An exposed protein strand poses two chemical problems for a binder: its backbone needs hydrogen-bond partners, and its greasy side chains need cover from water. This site on small nuclear ribonucleoprotein G from Conoidasida added a third, because charged residues of both signs bordered the hydrophobic patch.

The target sequence: MPSVIGKAGPPADLRRFMEKRLDVHLSGGRRVVGVMRGYDTFMNVVLDNALELRGRPGSKQVERNELGMVVIRGNSILDWECLDKVRP

The starting binder, a nanobody (VHH): QVQLVESGGGLVQPGGSLRLSCAASGFTLSTAFMGWFRQDPGKEREFVAALDGIGGVTAYADSVKGRFTISRDNAKNTLYLQMNNPKPEDTAVYYCARQDGEIYVVKAGSFDYWGQGTQVTVSS

Structure prediction before any mutation:
Amino acid sequence: MPSVIGKAGPPADLRRFMEKRLDVHLSGGRRVVGVMRGYDTFMNVVLDNALELRGRPGSKQVERNELGMVVIRGNSILDWECLDKVRP
Amino acid sequence: QVQLVESGGGLVQPGGSLRLSCAASGFTLSTAFMGWFRQDPGKEREFVAALDGIGGVTAYADSVKGRFTISRDNAKNTLYLQMNNPKPEDTAVYYCARQDGEIYVVKAGSFDYWGQGTQVTVSS
């Protein structure tokens, strides 16, 4: 099953992605993967066990930087992908 | 210009409650990412709770989840930490802090502005 992909902007129903792993693509080419623990109406999101990834997706030379728990400003999100399976 | 002043610390009995306050000046608290940290002597500051500005998203350390509540009063430009059912291990100096930026990491090293701290002692 393909992953669900979201984009920045007025929130889709983020409730369905609670406790799911998200791959969040940010301005400036930054990328953070973590488990979504919370969100708000401005699409600010809380990720737990967050890893900042450096390198191209699918590259074997991906640097990982452990961030722990982070809050990402919604206006910095370009798009995101849910890495876990989500039913409609 | 930016100032954070904690208050409300003191002695509390296990199972009681205490509310800490952080009066902010030099900025509008509701637009900032704010946090509470605590520190035992000789240790690094430990994350306790954080509150996002506009949307009000909260994050908590596992050790306090369900017992502590972070909140704010925008009219008073004041951040709060409600400490319910405190335990002796919650004894520490508590600090209010603000982080600038786009990604807010809940680690002490990522916060830019700090208060002077308020002592909380949980008696046995």

Residues are numbered sequentially along each chain, without an antibody scheme. All structures and binding outcomes here were computed, and none was measured.

In the starting model, the binder's third binding loop, CDR3, made backbone hydrogen bonds to target M69, V71 and R73. F33 in CDR1 rested on target V71, while CDR2 met target Y39, D40 and N44.

## Candidate 1: E102D

Binder E102 in CDR3 hydrogen-bonded to target S76 and paired backbones with target R73. Shortening it to aspartate left computed binding about the same, and the edit was not kept. D102 retained the backbone bond and formed a salt bridge with target R30, but only packed against S76. One polar contact may simply have replaced another.

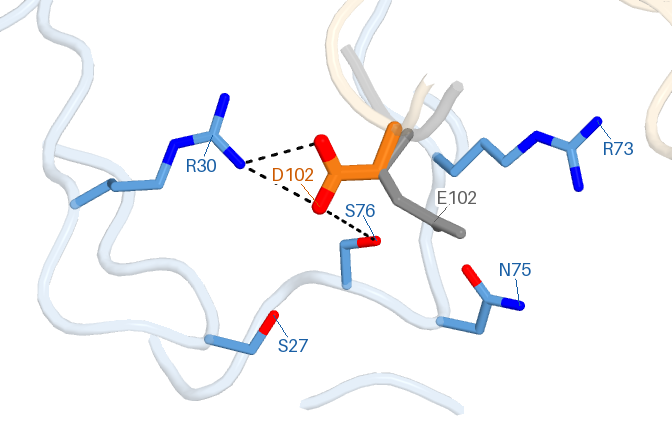
E102D, with the old side chain in gray, the new one in orange, and target residues including R30, R73 and S76 in blue. Only one of the repeated predictions is pictured each time, with dashes for its possible hydrogen bonds; the text counts only contacts that most of the models share.

## Candidate 2: Y104V and V105W

In CDR3, Y104 lay against target V71 and R73, and V105 against target L67 and V70. Shrinking the first and enlarging the second had a negative predicted effect, so both edits were dropped. No reliable binding arrangement emerged, leaving lost ring packing and tryptophan crowding as possible causes.

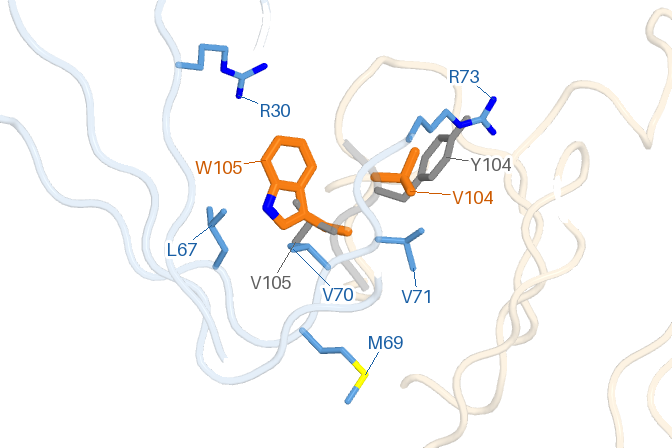
Y104V and V105W beside target L67, V70, V71 and R73.

## Candidate 3: G101V

Binder G101 in CDR3 only grazed target R73. With valine there, computed binding went down, and the starting design stayed in place. The complex could not be modelled with confidence. Glycine allows backbone shapes that other residues resist, and the loop may have needed one.

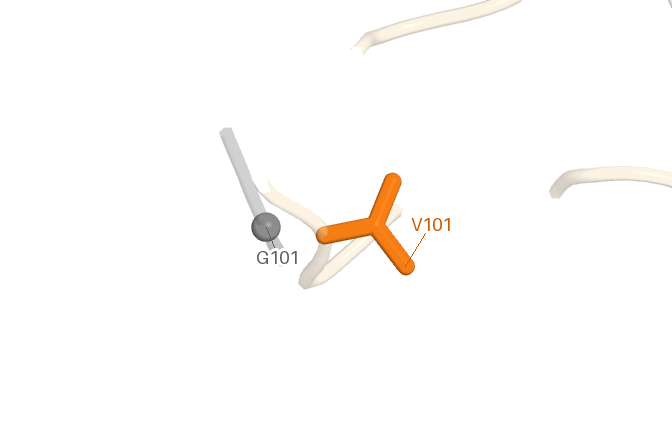
G101V, with no target residue near enough to draw.

## Candidate 4: A59V

A59 in CDR2 sat just within reach of target V46 and M69. The predicted effect of valine was positive, making this the best design so far. V59 brushed the same pair as well as target V71. These contacts were light, but the extra methyl groups plausibly filled space beside the hydrophobic patch.

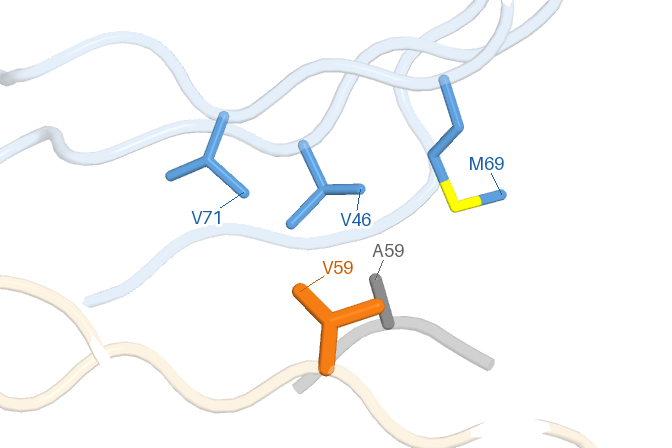
A59V near target V46, M69 and V71.

## Candidate 5: E102D and I103V

Both edits shortened CDR3 side chains. E102 had touched target S76 and bonded to the R73 backbone, while I103 lay against target L26, R30 and V70. Computed binding went up, and both edits were carried forward.

Binder D102 kept the backbone bond, adding a salt bridge to target R30 and a hydrogen bond to S76. Binder V103 touched only target V70. Since E102D alone had been neutral earlier, the smaller neighbor may have helped aspartate settle, although I103V was never tested separately.

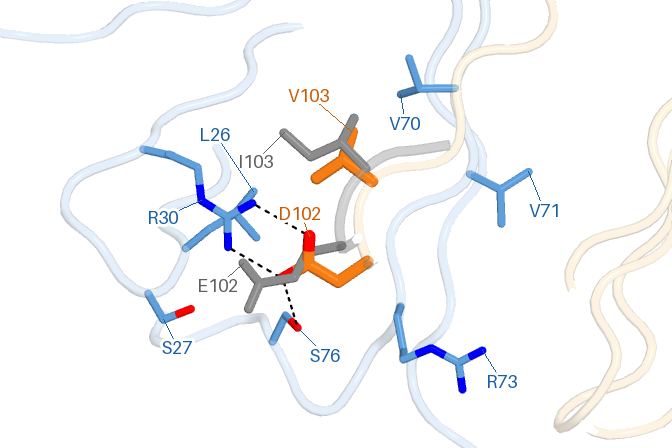
E102D and I103V among target L26, R30, V70, R73 and S76.

## Candidate 6: G55A and G101R

Two binder glycines gained side chains: G55 in CDR2, which skimmed target D40, F42 and N44, and G101, near target R73. The predicted effect was negative, and neither edit was kept. A55 leaned on target N44, R101 found no steady partner, and binder D52 lost its hydrogen bond to N44. Either edit could have disturbed its loop.

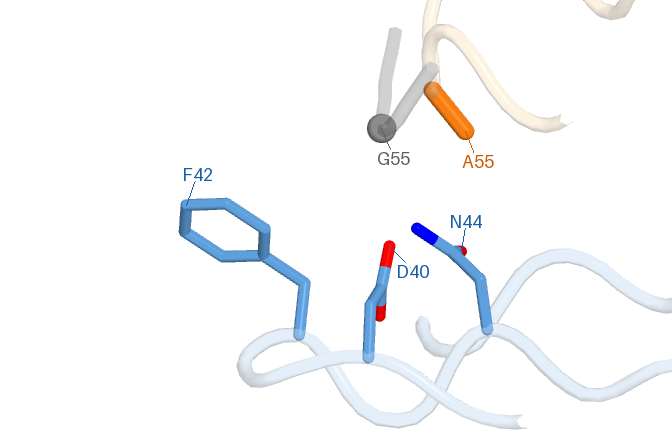
G55A beside target D40, F42 and N44.

## Candidate 7: Y104T

In the best design so far, binder Y104 covered target V71 and R73 and hydrogen-bonded to both. Threonine sent computed binding sharply down and was discarded. T104 still bonded to the V71 backbone, but the packing and the R73 bond disappeared, suggesting that backbone pairing alone was insufficient.

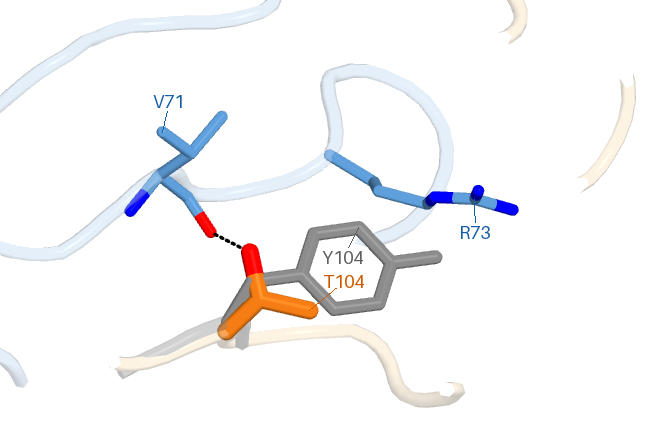
Y104T with target V71 and R73.

## Candidate 8: G55Q

Glutamine replaced binder G55, at the fringe of target D40, F42 and N44. The predicted effect was strongly negative, so glycine stayed. Q55 pressed against F42 and N44, while binder D52 lost its contacts with D40 and N44. A side chain here may have pushed CDR2 out of position.

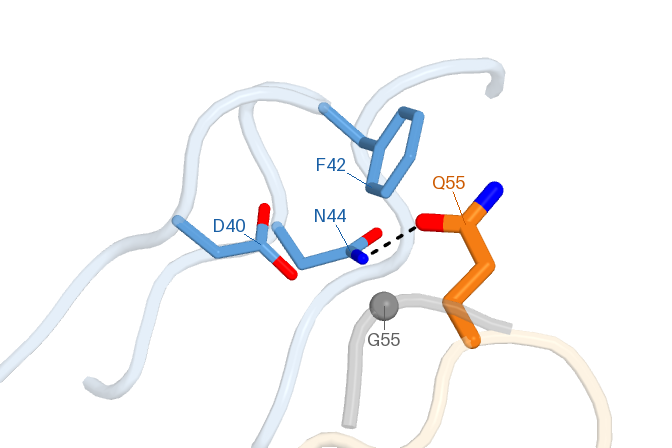
G55Q next to target D40, F42 and N44.

## Candidate 9: V57P and Y104W

V57 in CDR2 rested on target D40 and N44, and binder Y104 on target V71 and R73. With proline and tryptophan in their places, computed binding went down, and the pair was set aside. P57 additionally reached target V46, while W104 kept the packing but lacked the hydrogen bond to R73. That loss or proline's rigidity could have been responsible.

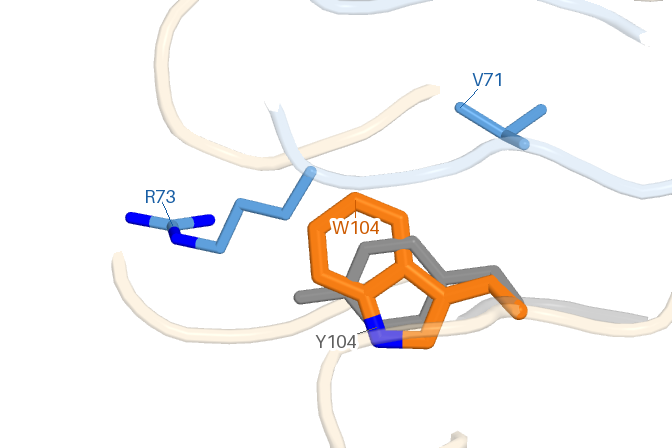
Y104W against target V71 and R73.

## Candidate 10: Y104R

This edit exchanged the binder's tyrosine over target V71 and R73 for arginine. Its predicted effect was negative, and it was not retained. R104 still covered both residues, but put a positive charge beside R73, and binder D102 lost its salt bridge to target R30. Repulsion probably undermined the packing that remained.

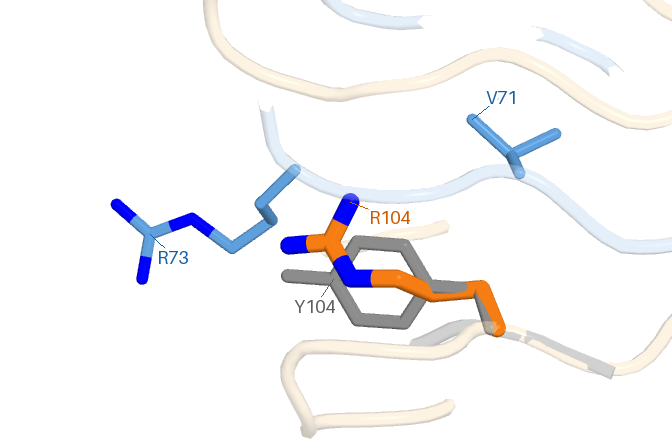
Y104R alongside target V71 and R73.

## Candidate 11: D102G and Y104P

Binder D102 engaged target R30, R73 and S76, while Y104 held target V71 and R73. Computed binding fell steeply with glycine and proline, and both were rejected. The binder had no dependable placement. Glycine removes the carboxylate, and proline lacks both an aromatic ring and a backbone NH, so either might have loosened CDR3.

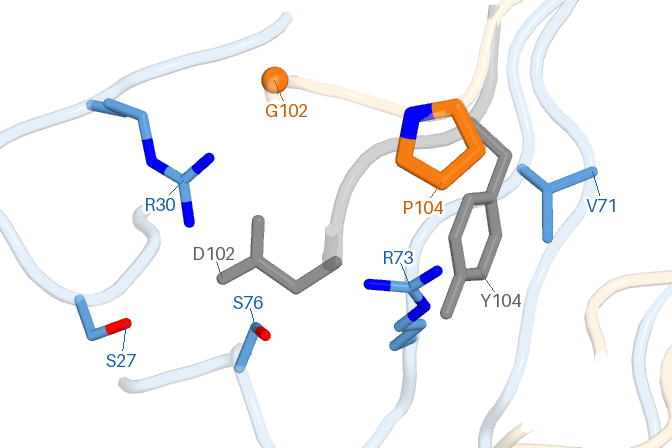
D102G and Y104P with target R30, V71, R73 and S76.

## Candidate 12: G101K

Lysine took the place of binder G101, which had made only glancing contact with target R73. The predicted effect was strongly negative, leaving the best design so far unchanged. K101 hardly touched R73 either, and binder D102 lost its hydrogen bond to target S76. Together with the valine result, this suggested a loop intolerant of side chains here.

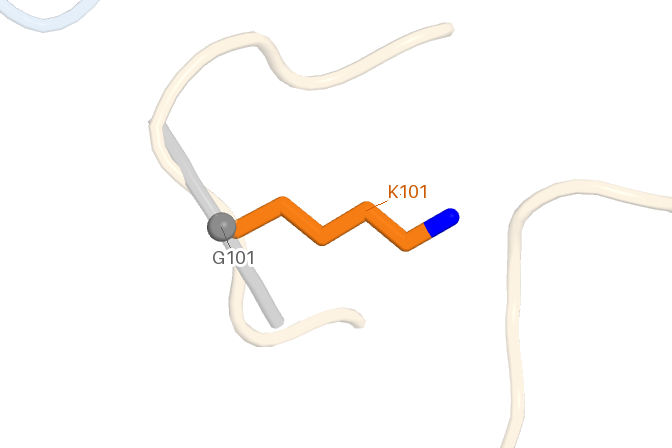
G101K, with no target residue within drawing range.

## Candidate 13: D102N and Y104D

These edits neutralized binder D102, the partner of target R30, and put an acid in place of the ring over target V71 and R73. Computed binding went far down, and neither was adopted. The modelled arrangement was too uncertain to read, though losing the salt bridge or the ring was a plausible cause.

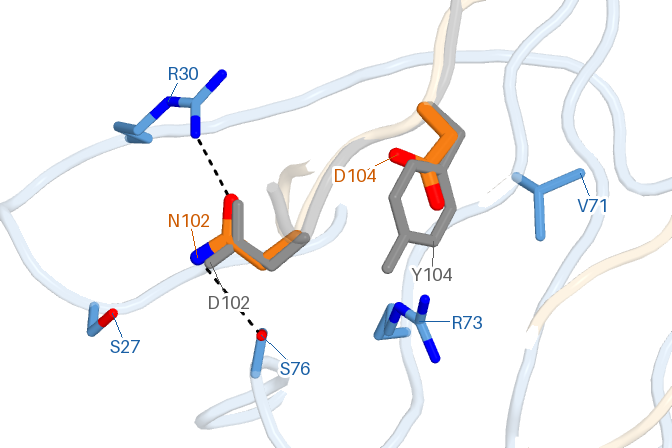
D102N and Y104D near target R30, V71, R73 and S76.

## Candidate 14: V106I

V106 in CDR3 met target M69 through packing and a backbone hydrogen bond. Isoleucine raised computed binding and joined the best design so far. I106 kept both contacts, while binder V103 gained target I72 and binder V59 lost M69. The larger side chain may have improved the fit along the strand, but the contacts gave no clear explanation.

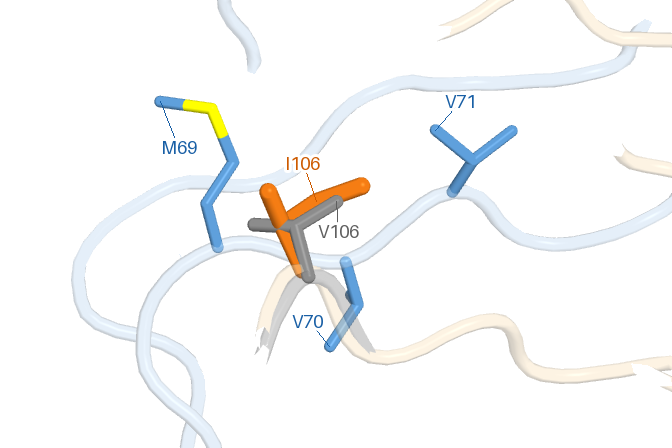
V106I beside target M69, V70 and V71.

## Candidate 15: V103P

Binder V103 now nestled against target V70 and I72. Proline had a negative predicted effect and was dropped. P103 touched only I72, and binder D102 lost its backbone bond to target R73. New hydrogen bonds appeared elsewhere in CDR3, but apparently did not compensate for the disturbed strand pairing.

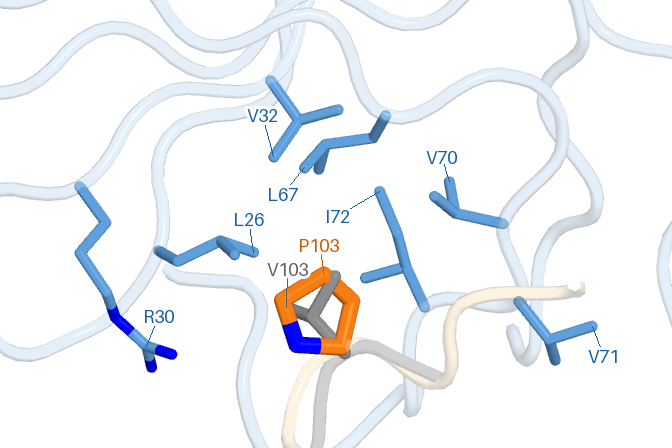
V103P among target residues including R30, V70 and I72.

## Candidate 16: Y104S

Serine preserved a hydroxyl at binder position 104 while removing the ring that covered target V71 and R73. Computed binding dropped sharply, so tyrosine remained. S104 kept only the backbone bond to V71. Binder D102 also lost its salt bridge, and binder I54 its contact with target F42. As with threonine, the side chain was probably too short.

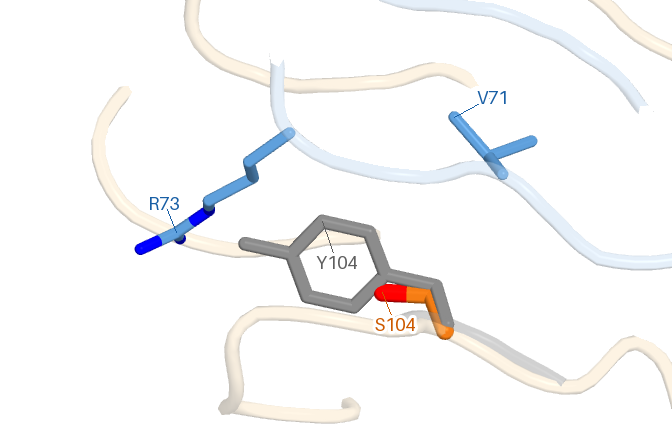
Y104S next to target V71 and R73.

## Candidate 17: V59A

Binder V59, by now seated against target V46, was returned to alanine. The predicted effect was strongly negative, and valine was retained. A59 lost that packing and merely brushed target S3 and V4, supporting the idea that this position needed enough hydrophobic bulk to reach V46.

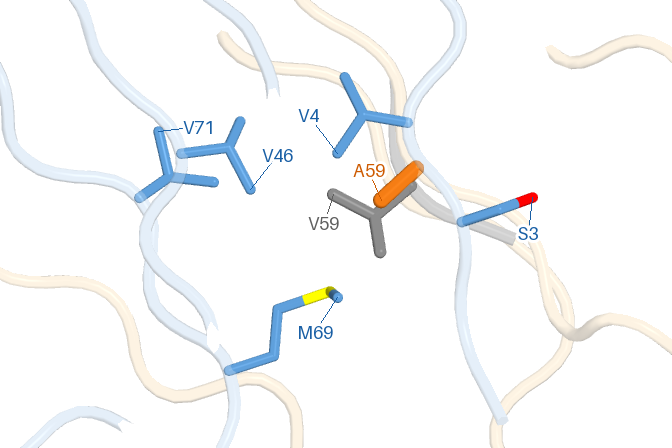
V59A with target S3, V4, V46, M69 and V71.

## Candidate 18: F33N

F33 in CDR1 laid its ring on target V71. Asparagine drove computed binding far down and was rejected. No trustworthy complex was predicted, but a small polar amide would likely be poor cover for a valine.

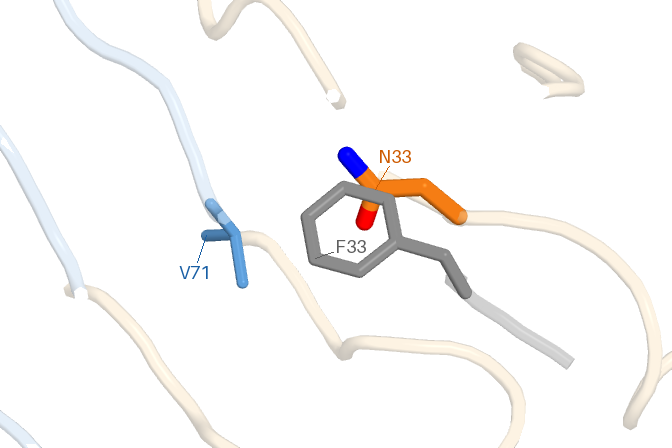
F33N beside target V71.

## Candidate 19: D52L

D52 in CDR2 had a hydrogen bond to target N44 and a salt bridge to target R73, but sat near the like charge of target D40. With leucine, computed binding went up, and the edit was kept.

L52 packed against N44 and R73. Binder I54 and G56 gained backbone hydrogen bonds to target N44 and D40, respectively, and binder V57 reached target V46. Removing the repulsion probably let CDR2 settle, outweighing the polar contacts surrendered.

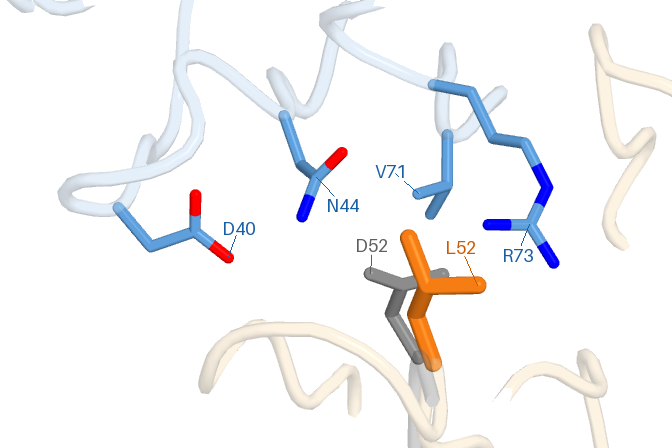
D52L among target D40, N44, V71 and R73.

## The final design

The best design overall carried D52L, A59V, E102D, I103V and V106I. Its computed binding was far above that of the start, and its interface was predicted with confidence.

The final sequence: QVQLVESGGGLVQPGGSLRLSCAASGFTLSTAFMGWFRQDPGKEREFVAALLGIGGVTVYADSVKGRFTISRDNAKNTLYLQMNNPKPEDTAVYYCARQDGDVYVIKAGSFDYWGQGTQVTVSS

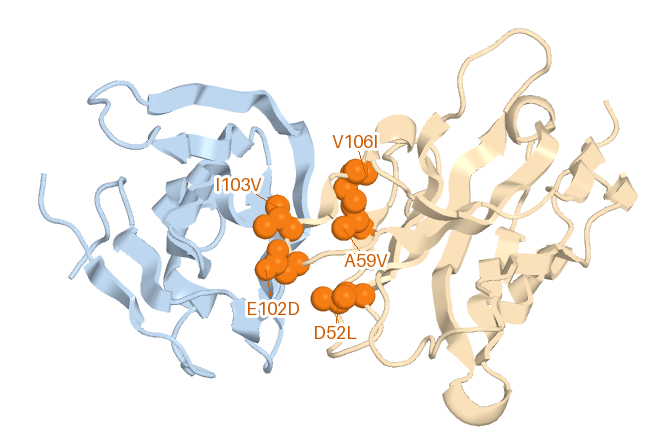
The final complex, with the target in pale blue, the binder in pale orange, and side chains that differ from the start as orange spheres.

## What this target wants

The predictions favored a CDR3 whose backbone at positions 102, 104 and 106 paired with target R73, V71 and M69. Tyrosine suited binder position 104 best, combining cover for V71 and R73 with a hydrogen bond to R73. Aspartate at 102 reached target R30 and S76 and was favored together with valine at 103. Binder V103, V105 and I106 supplied aliphatic contacts along the target strand.

In the other binder loops, the models favored phenylalanine at 33 over target V71, valine at 59 against target V46, and uncharged leucine at 52 in place of an acid near target D40.

They disfavored adding side chains to binder G55 or G101, proline at 103, small polar residues at 33 or 104, and a positive charge at 104 beside target R73.